Designing a minibinder against Arabidopsis membrane-associated progesterone-binding protein 4

This site asks a binder to fit a largely helical surface rich in aromatic rings while also accommodating the hydroxyls, charges and backbone groups among them. The target is the cytochrome b5 heme-binding domain of membrane-associated progesterone-binding protein 4 from Arabidopsis thaliana, and the binder is a 93-residue miniprotein. All structures and binding effects here are computed rather than measured.

Target sequence: KRLFSAEELALYNGTDETLPILLGILGSVFDVTKGKFHYGSGGGYNHFAGRDASRAFVSGNFTGDGLTDSLQGLSSSEVKSIVDWRGFYSRTYTPVGKLV

Starting binder: MRKRYALLVDEDGNAVLARIVRDGNRYTIEFFDAKSGEITELSPVFSSSYSASDKQIISLGLAAAGIEADADNATWLTEEEYEELIEELERLQ

Modelled complex:
């Protein structure tokens, strides 16, 4: 099992085409390279790439605007929603590690 | 409960059909990808905040499913149009 720091994960944000594109959801890191249309440089969801994207799934309408960089302040229903999104990503994309 | 239907075109020019079911705050979405003939279901596609539009839900679903289509280019369909198109596309598989 591979472990990623936030700094290391940030290298996989789609700017280097020789690297996979990775994103994190609730501490799980996924290889989303096959979704590069969305997650790559210039894609509509590139802001998910190379980071913990958990809060983006529960926005203030998918923006995460004004929230902390943790799950603090999220309702139980919002946390459940992120858990369910993580489950979907695990079926669609390749889990490759954990955030530390 | 509301249903919405859309036709999208992926980067290769293939049709992608989308069905959204909205029941209050709950959303589900189903994609039929004509390129592969596969149905991708985001069940459970979990409720988002009340502010999410149908287009935003399609957009996030496309990204989560890895389907290379842009929700901003969706053509909205009636249920009858959707059913005719999906039957025709399935027949071509």
């Amino acid at each position: 099992k591979r472990l990623f720091s936030a700094e290391e994960l940030a290298l996989y944000n789609g700017t280097d085409e020789t690297l996979p594109i990775l994103l994190g959801i609730l501490g799980s890191v996924f290889d989303v390279t096959k979704g590069k249309f969305h997650y790559g440089s210039g894609g509509g969801y590139n802001h998910f790439a190379g980071r913990d994207a958990s809060r983006a799934f529960v926005s203030g309408n998918f923006t995460g605007d004004g929230l902390t960089d943790s799950l603090q302040g999220l309702s139980s229903s919002e946390v459940k929603s992120i858990v369910d999104w993580r489950g979907f990503y695990s079926r669609t994309y390749t889990p490759v590690g954990k955030l530390v | 409960m509301r249903k919405r239907y859309a036709l999208l075109v992926d980067e290769d020019g293939n049709a992608v059909l989308a069905r959204i079911v909205r029941d209050g705050n709950r959303y589900t979405i189903e994609f039929f990808d004509a390129k592969s003939g596969e149905i991708t279901e985001l069940s459970p596609v979990f409720s988002s905040s009340y502010s999410a539009s149908d287009k935003q839900i399609i957009s996030l679903g496309l990204a989560a499913a890895g389907i290379e289509a842009d929700a901003d280019n969706a053509t909205w369909l009636t249920e009858e149009e959707y059913e005719e198109l999906i039957e025709e596309l399935e027949r071509l598989q």

At the start, the binder's first helix supplies much of the interface. Its Ser59 hydrogen-bonds to target Tyr45, while its Leu60, Ala63 and Ala64 lie against the target's aromatic rings. The following loop reaches target Phe37, His38 and Tyr93, and the fourth strand rests on target Phe88. Each mutant is made from, and compared with, the best design so far, called the incumbent.

Sort L42M into one of three bins: stronger binder, weaker binder, or no change. Where does it belong?

Prediction: No change. Binder Leu42, on the fourth strand, lies against target Phe88. Methionine keeps that contact and also reaches target Trp85, while binder Gln56 picks up target Gly60 and Phe62. One nonpolar side chain seems to serve about as well as the other, and the starting design remains the incumbent.

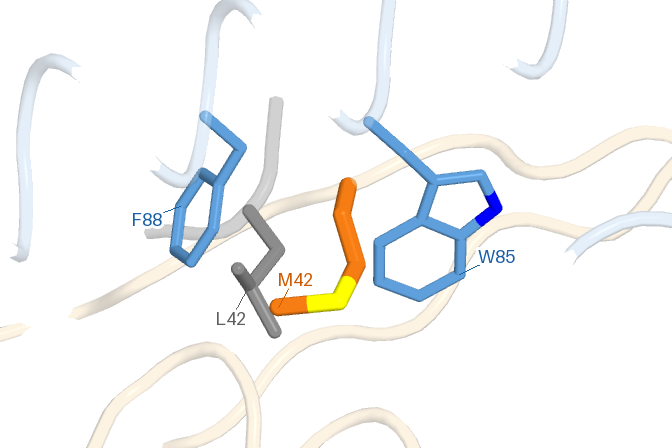
L42M beside target Trp85 and Phe88, with the old side chain in gray, the new one in orange and target residues in blue. In every panel, a dashed line is a polar contact in that particular model; the description keeps to bonds found in a majority of the models.

Does L62Q+A64F+G66W confer improved recognition of the target?

Prediction: No, recognition worsens greatly. In the incumbent's first helix, Leu62 grazes target His38 and Ala64 nestles against target Trp85, Phe88 and Tyr89. In the following loop, the backbone of Gly66 hydrogen-bonds to target Tyr93. The mutant has no reliable bound arrangement, so its contacts cannot be read. Large rings replacing tiny residues may crowd the interface, but no single substitution can be blamed, and none is kept.

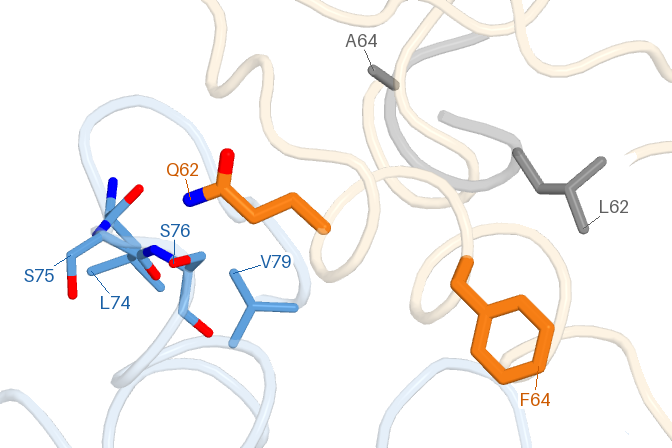
L62Q and A64F, with the incumbent overlaid on the mutant, beside target Leu74, Ser75, Ser76 and Val79.

Does I57V+L62T+A69P weaken binding?

Prediction: No, binding looks unaffected. Binder helix position 57 makes no lasting target contact with either side chain, and Thr62 skims target His38 as leucine does. Proline at loop position 69 gives up alanine's faint contact with target Phe37 and His38. Elsewhere, among other shifts, binder Asp70 replaces Glu11 against target Phe37. These peripheral positions appear to tolerate the combination, and the incumbent stands.

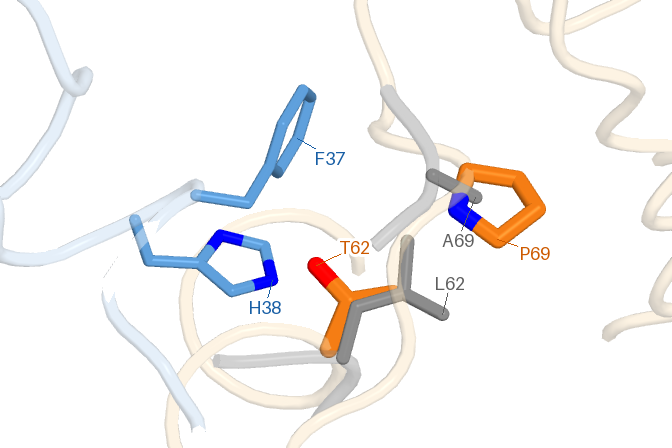
L62T and A69P with target Phe37 and His38.

Judge the S59W mutant: does binding to the target drop?

Prediction: No, it holds steady. Binder Ser59 both touches target Tyr45 and hydrogen-bonds to it. Tryptophan loses the bond but spreads across target Phe37, His38 and Tyr45, and binder Tyr50 gains a hydrogen bond to the backbone of target Gly60. The added contacts may offset the loss. Serine stays.

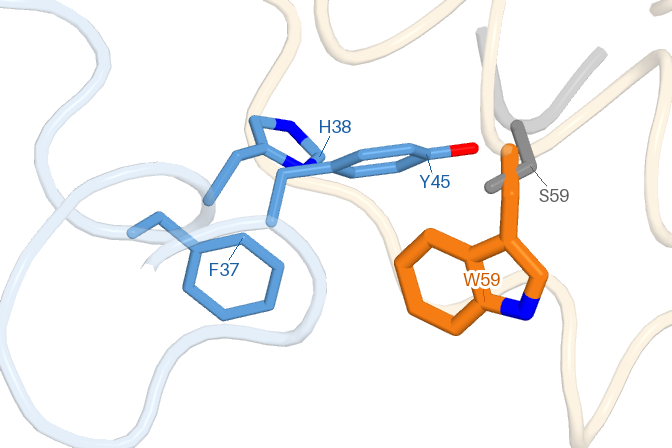
S59W with target Phe37, His38 and Tyr45.

Which bin fits L42Y+S47A+G66A: stronger binder, weaker binder, or no change?

Prediction: A much weaker binder. In the incumbent, Leu42 meets target Phe88, loop residue Ser47 has no steady partner, and the Gly66 backbone bonds to target Tyr93. The mutant cannot be placed on the target with confidence and is discarded. Like the earlier mutant containing G66W, it removes a glycine that may permit a tight turn or close approach, though neither mutant isolates that effect.

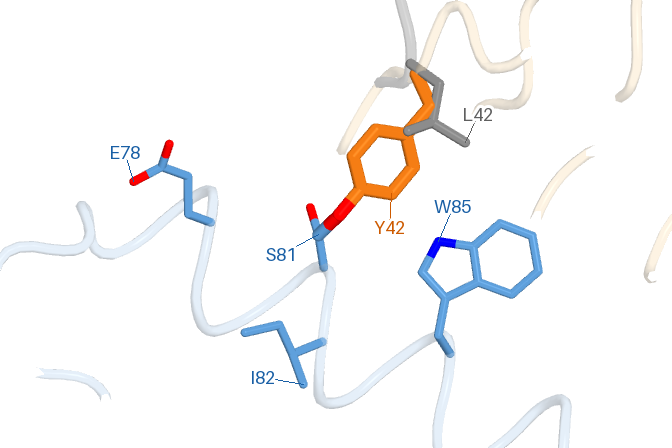
L42Y, with the incumbent overlaid on the mutant, beside target Glu78, Ser81, Ile82 and Trp85.

Does L62Y improve recognition of the target?

Prediction: No, recognition worsens. Tyrosine, like leucine, only brushes target His38. The losses lie elsewhere: binder Ser59 gives up its hydrogen bond and packing with target Tyr45, and binder Glu11 leaves target Phe37. A new bond from binder Ser47 to the backbone of target Val58 apparently fails to compensate. The bulky ring may nudge the helix in a way the smaller threonine does not. Leucine stays.

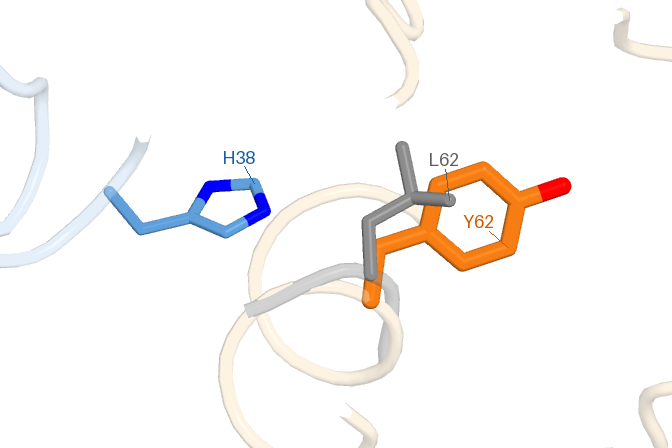
L62Y with target His38.

Does A63L weaken binding?

Prediction: Yes, severely. Binder Ala63 sits among target His38, Tyr39 and Tyr45, and its backbone hydrogen-bonds to target Tyr39 and Tyr93. With leucine, no trustworthy complex emerges. The likely reason is that the surrounding rings leave room for a methyl group and little more, so alanine is retained.

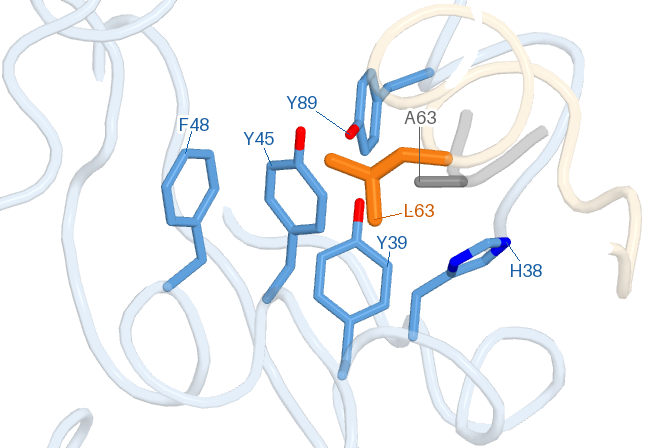
A63L with target His38, Tyr39, Tyr45, Phe48 and Tyr89.

Judge L42Y+S48K+E68S: does binding to the target drop?

Prediction: No, it climbs. Binder Tyr42 keeps the strand's contact with target Phe88, now between aromatic rings. In the binder's loops, Lys48 just reaches target Glu78, where serine has no steady contact, and Ser68 lies against target Phe37 as glutamate does. Binder Asp70 also gains target Phe37, while binder Leu60 loses target Phe57. Aromatic packing or a weak charge attraction could help, but the credit cannot be divided. All three substitutions enter the new incumbent, which suggests that L42Y alone does not explain the result for L42Y+S47A+G66A.

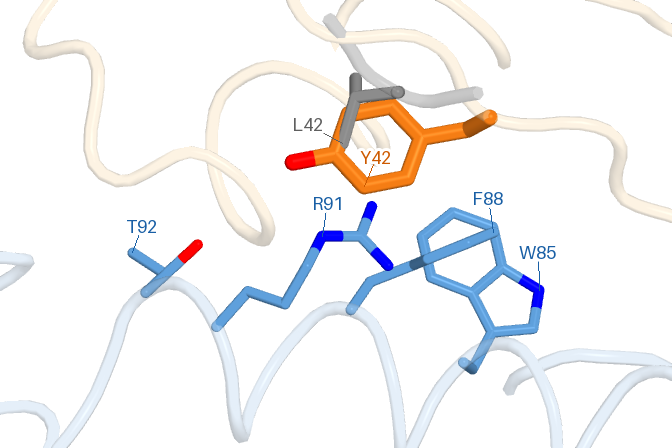
L42Y with target Trp85, Phe88, Arg91 and Thr92.

Is the S59Y mutant a stronger binder, a weaker binder, or unchanged?

Prediction: A weaker binder. Tyrosine at this helix position still touches target Tyr45 but lacks serine's hydrogen bond, presumably because its hydroxyl sits much farther from the backbone. Binder Asp70 also leaves target Phe37. Gains elsewhere, including binder Tyr42 against target Trp85, do not appear to make up the difference, and the substitution is dropped.

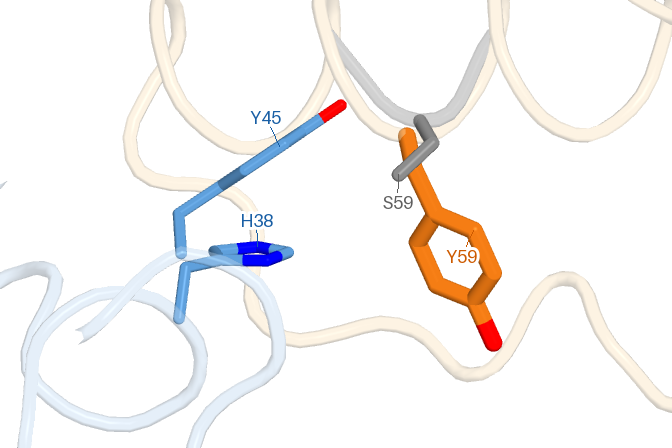
S59Y with target His38 and Tyr45.

Does S59M confer better recognition of the target?

Prediction: No, recognition worsens. Methionine lies against target His38 and Tyr45 without serine's hydrogen bond, and the mutant falls behind despite extra packing elsewhere. Every replacement for binder Ser59 loses this bond. Only tryptophan, tried in the starting design, breaks even, perhaps because its broad ring also covers target Phe37. The incumbent keeps serine.

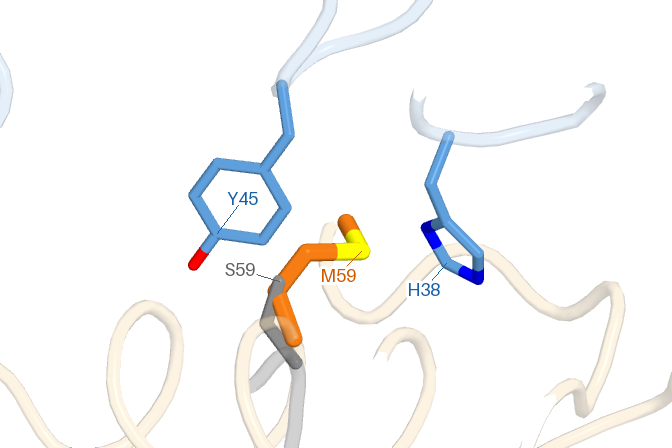
S59M with target His38 and Tyr45.

Does P44M weaken binding?

Prediction: No, it strengthens it. Binder position 44, on the fourth strand, meets target Trp85 as either proline or methionine. The new contact lies farther along, where binder Ser47 gains a hydrogen bond to the backbone of target Val58. That bond also appears in mutants predicted to be weaker, so it is unlikely to be the whole explanation. Methionine may mould better to the indole ring, or removing proline may relax the strand. P44M joins the incumbent.

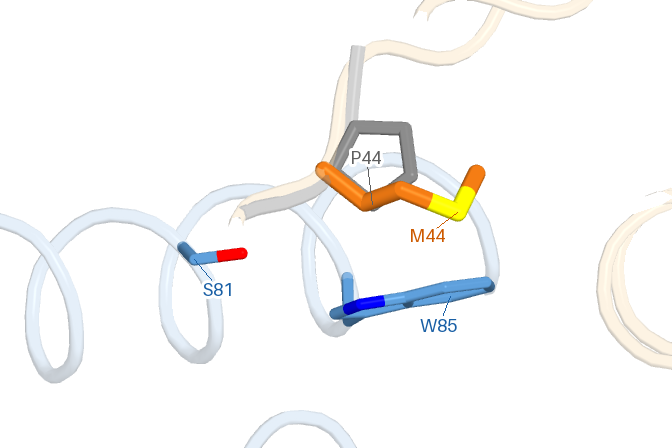
P44M with target Ser81 and Trp85.

Judge the S47R mutant: does binding drop?

Prediction: Yes, it drops. Binder loop residue Ser47 pairs backbone to backbone with target Val58, bonds to that backbone through its side chain too, and hydrogen-bonds to target Glu78. Arginine keeps the backbone pairing, forms a salt bridge with target Glu78, bonds to the backbone of target Gly73 and packs more widely. However, it loses the side-chain bond to Val58 and brings its positive charge near target Arg55. Those costs plausibly outweigh the gains, and serine stays.

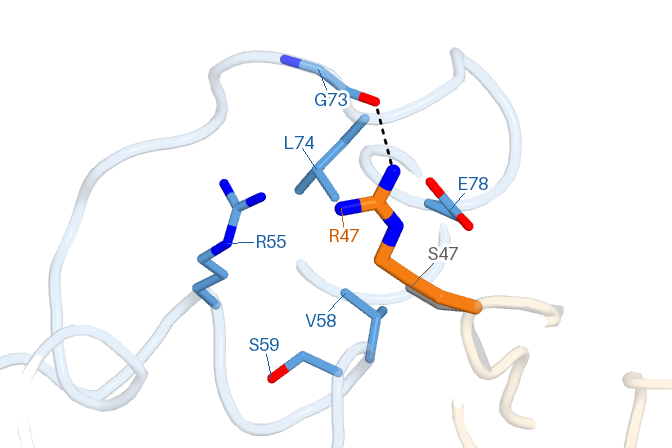
S47R with target Arg55, Val58, Ser59, Gly73, Leu74 and Glu78.

Where does L60W belong: stronger binder, weaker binder, or no change?

Prediction: Stronger binder. In the incumbent's first helix, Leu60 touches target Tyr45 and Trp85, and its backbone hydrogen-bonds to Tyr45. Tryptophan preserves all of this and extends to target Phe48, Phe57 and Phe62. The indole seems to fill an aromatic pocket that leucine leaves partly empty. Binder Ala63 and Ala64 lose their packing with target Tyr39 and Tyr89, respectively, apparently an affordable cost. L60W is carried forward.

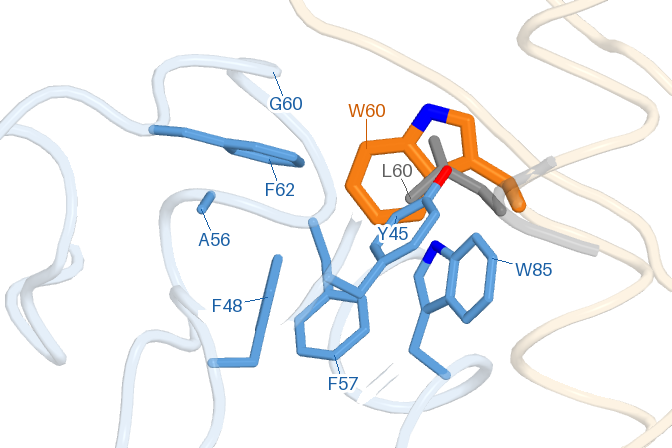
L60W with target Tyr45, Phe48, Phe57, Phe62 and Trp85.

Does A63H confer improved recognition of the target?

Prediction: No, recognition worsens greatly. Binder Ala63 now rests against target His38 and Tyr45, with its backbone bonded to target Tyr93. Histidine leaves the binder without a dependable docked position and is rejected. Since a polar ring and nonpolar leucine fare alike here, size is the more likely obstacle than polarity.

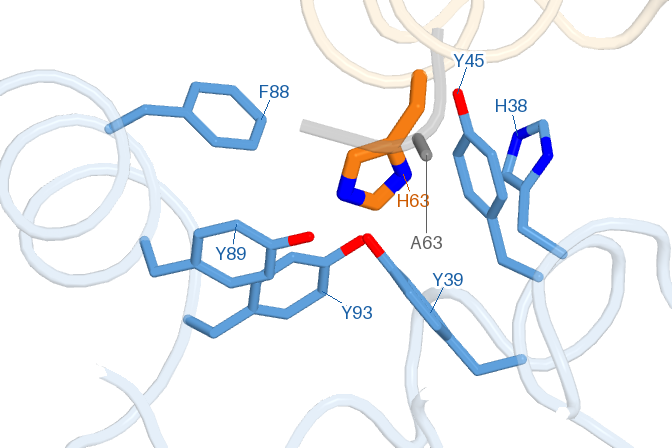
A63H with target His38, Tyr39, Tyr45, Phe88, Tyr89 and Tyr93.

The best design overall carries L42Y+P44M+S48K+L60W+E68S. It is predicted to bind far better than the starting design, and its interface is modelled with confidence.

Final binder: MRKRYALLVDEDGNAVLARIVRDGNRYTIEFFDAKSGEITEYSMVFSKSYSASDKQIISWGLAAAGISADADNATWLTEEEYEELIEELERLQ

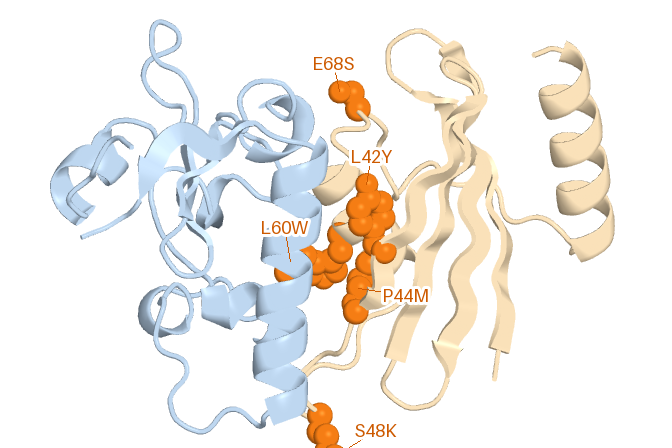
The final complex, with the target in pale blue, the binder in pale orange and side chains that differ from the start as orange spheres.

Against this target, the predictions favor a binder helix that combines large and small side chains. Position 60 suits a large aromatic, with tryptophan reaching target Tyr45, Phe48, Phe57, Phe62 and Trp85. Position 63 suits alanine, and position 59 a serine that hydrogen-bonds to target Tyr45. Keeping binder Ala64 and Gly66 small also looks prudent, although that evidence comes only from combined substitutions.

Along the binder's strand and the loop after it, the predictions favor methionine at 44 against target Trp85 and a small hydrogen-bonding residue at 47 beside target Val58 and Glu78. Binder Tyr42, Lys48 and Ser68, near target Phe88, Glu78 and Phe37 respectively, are supported only as a group. The changes to avoid are added bulk at binder position 63, tyrosine at 62, tyrosine or methionine at 59, and a long, positively charged side chain at 47, close to target Arg55.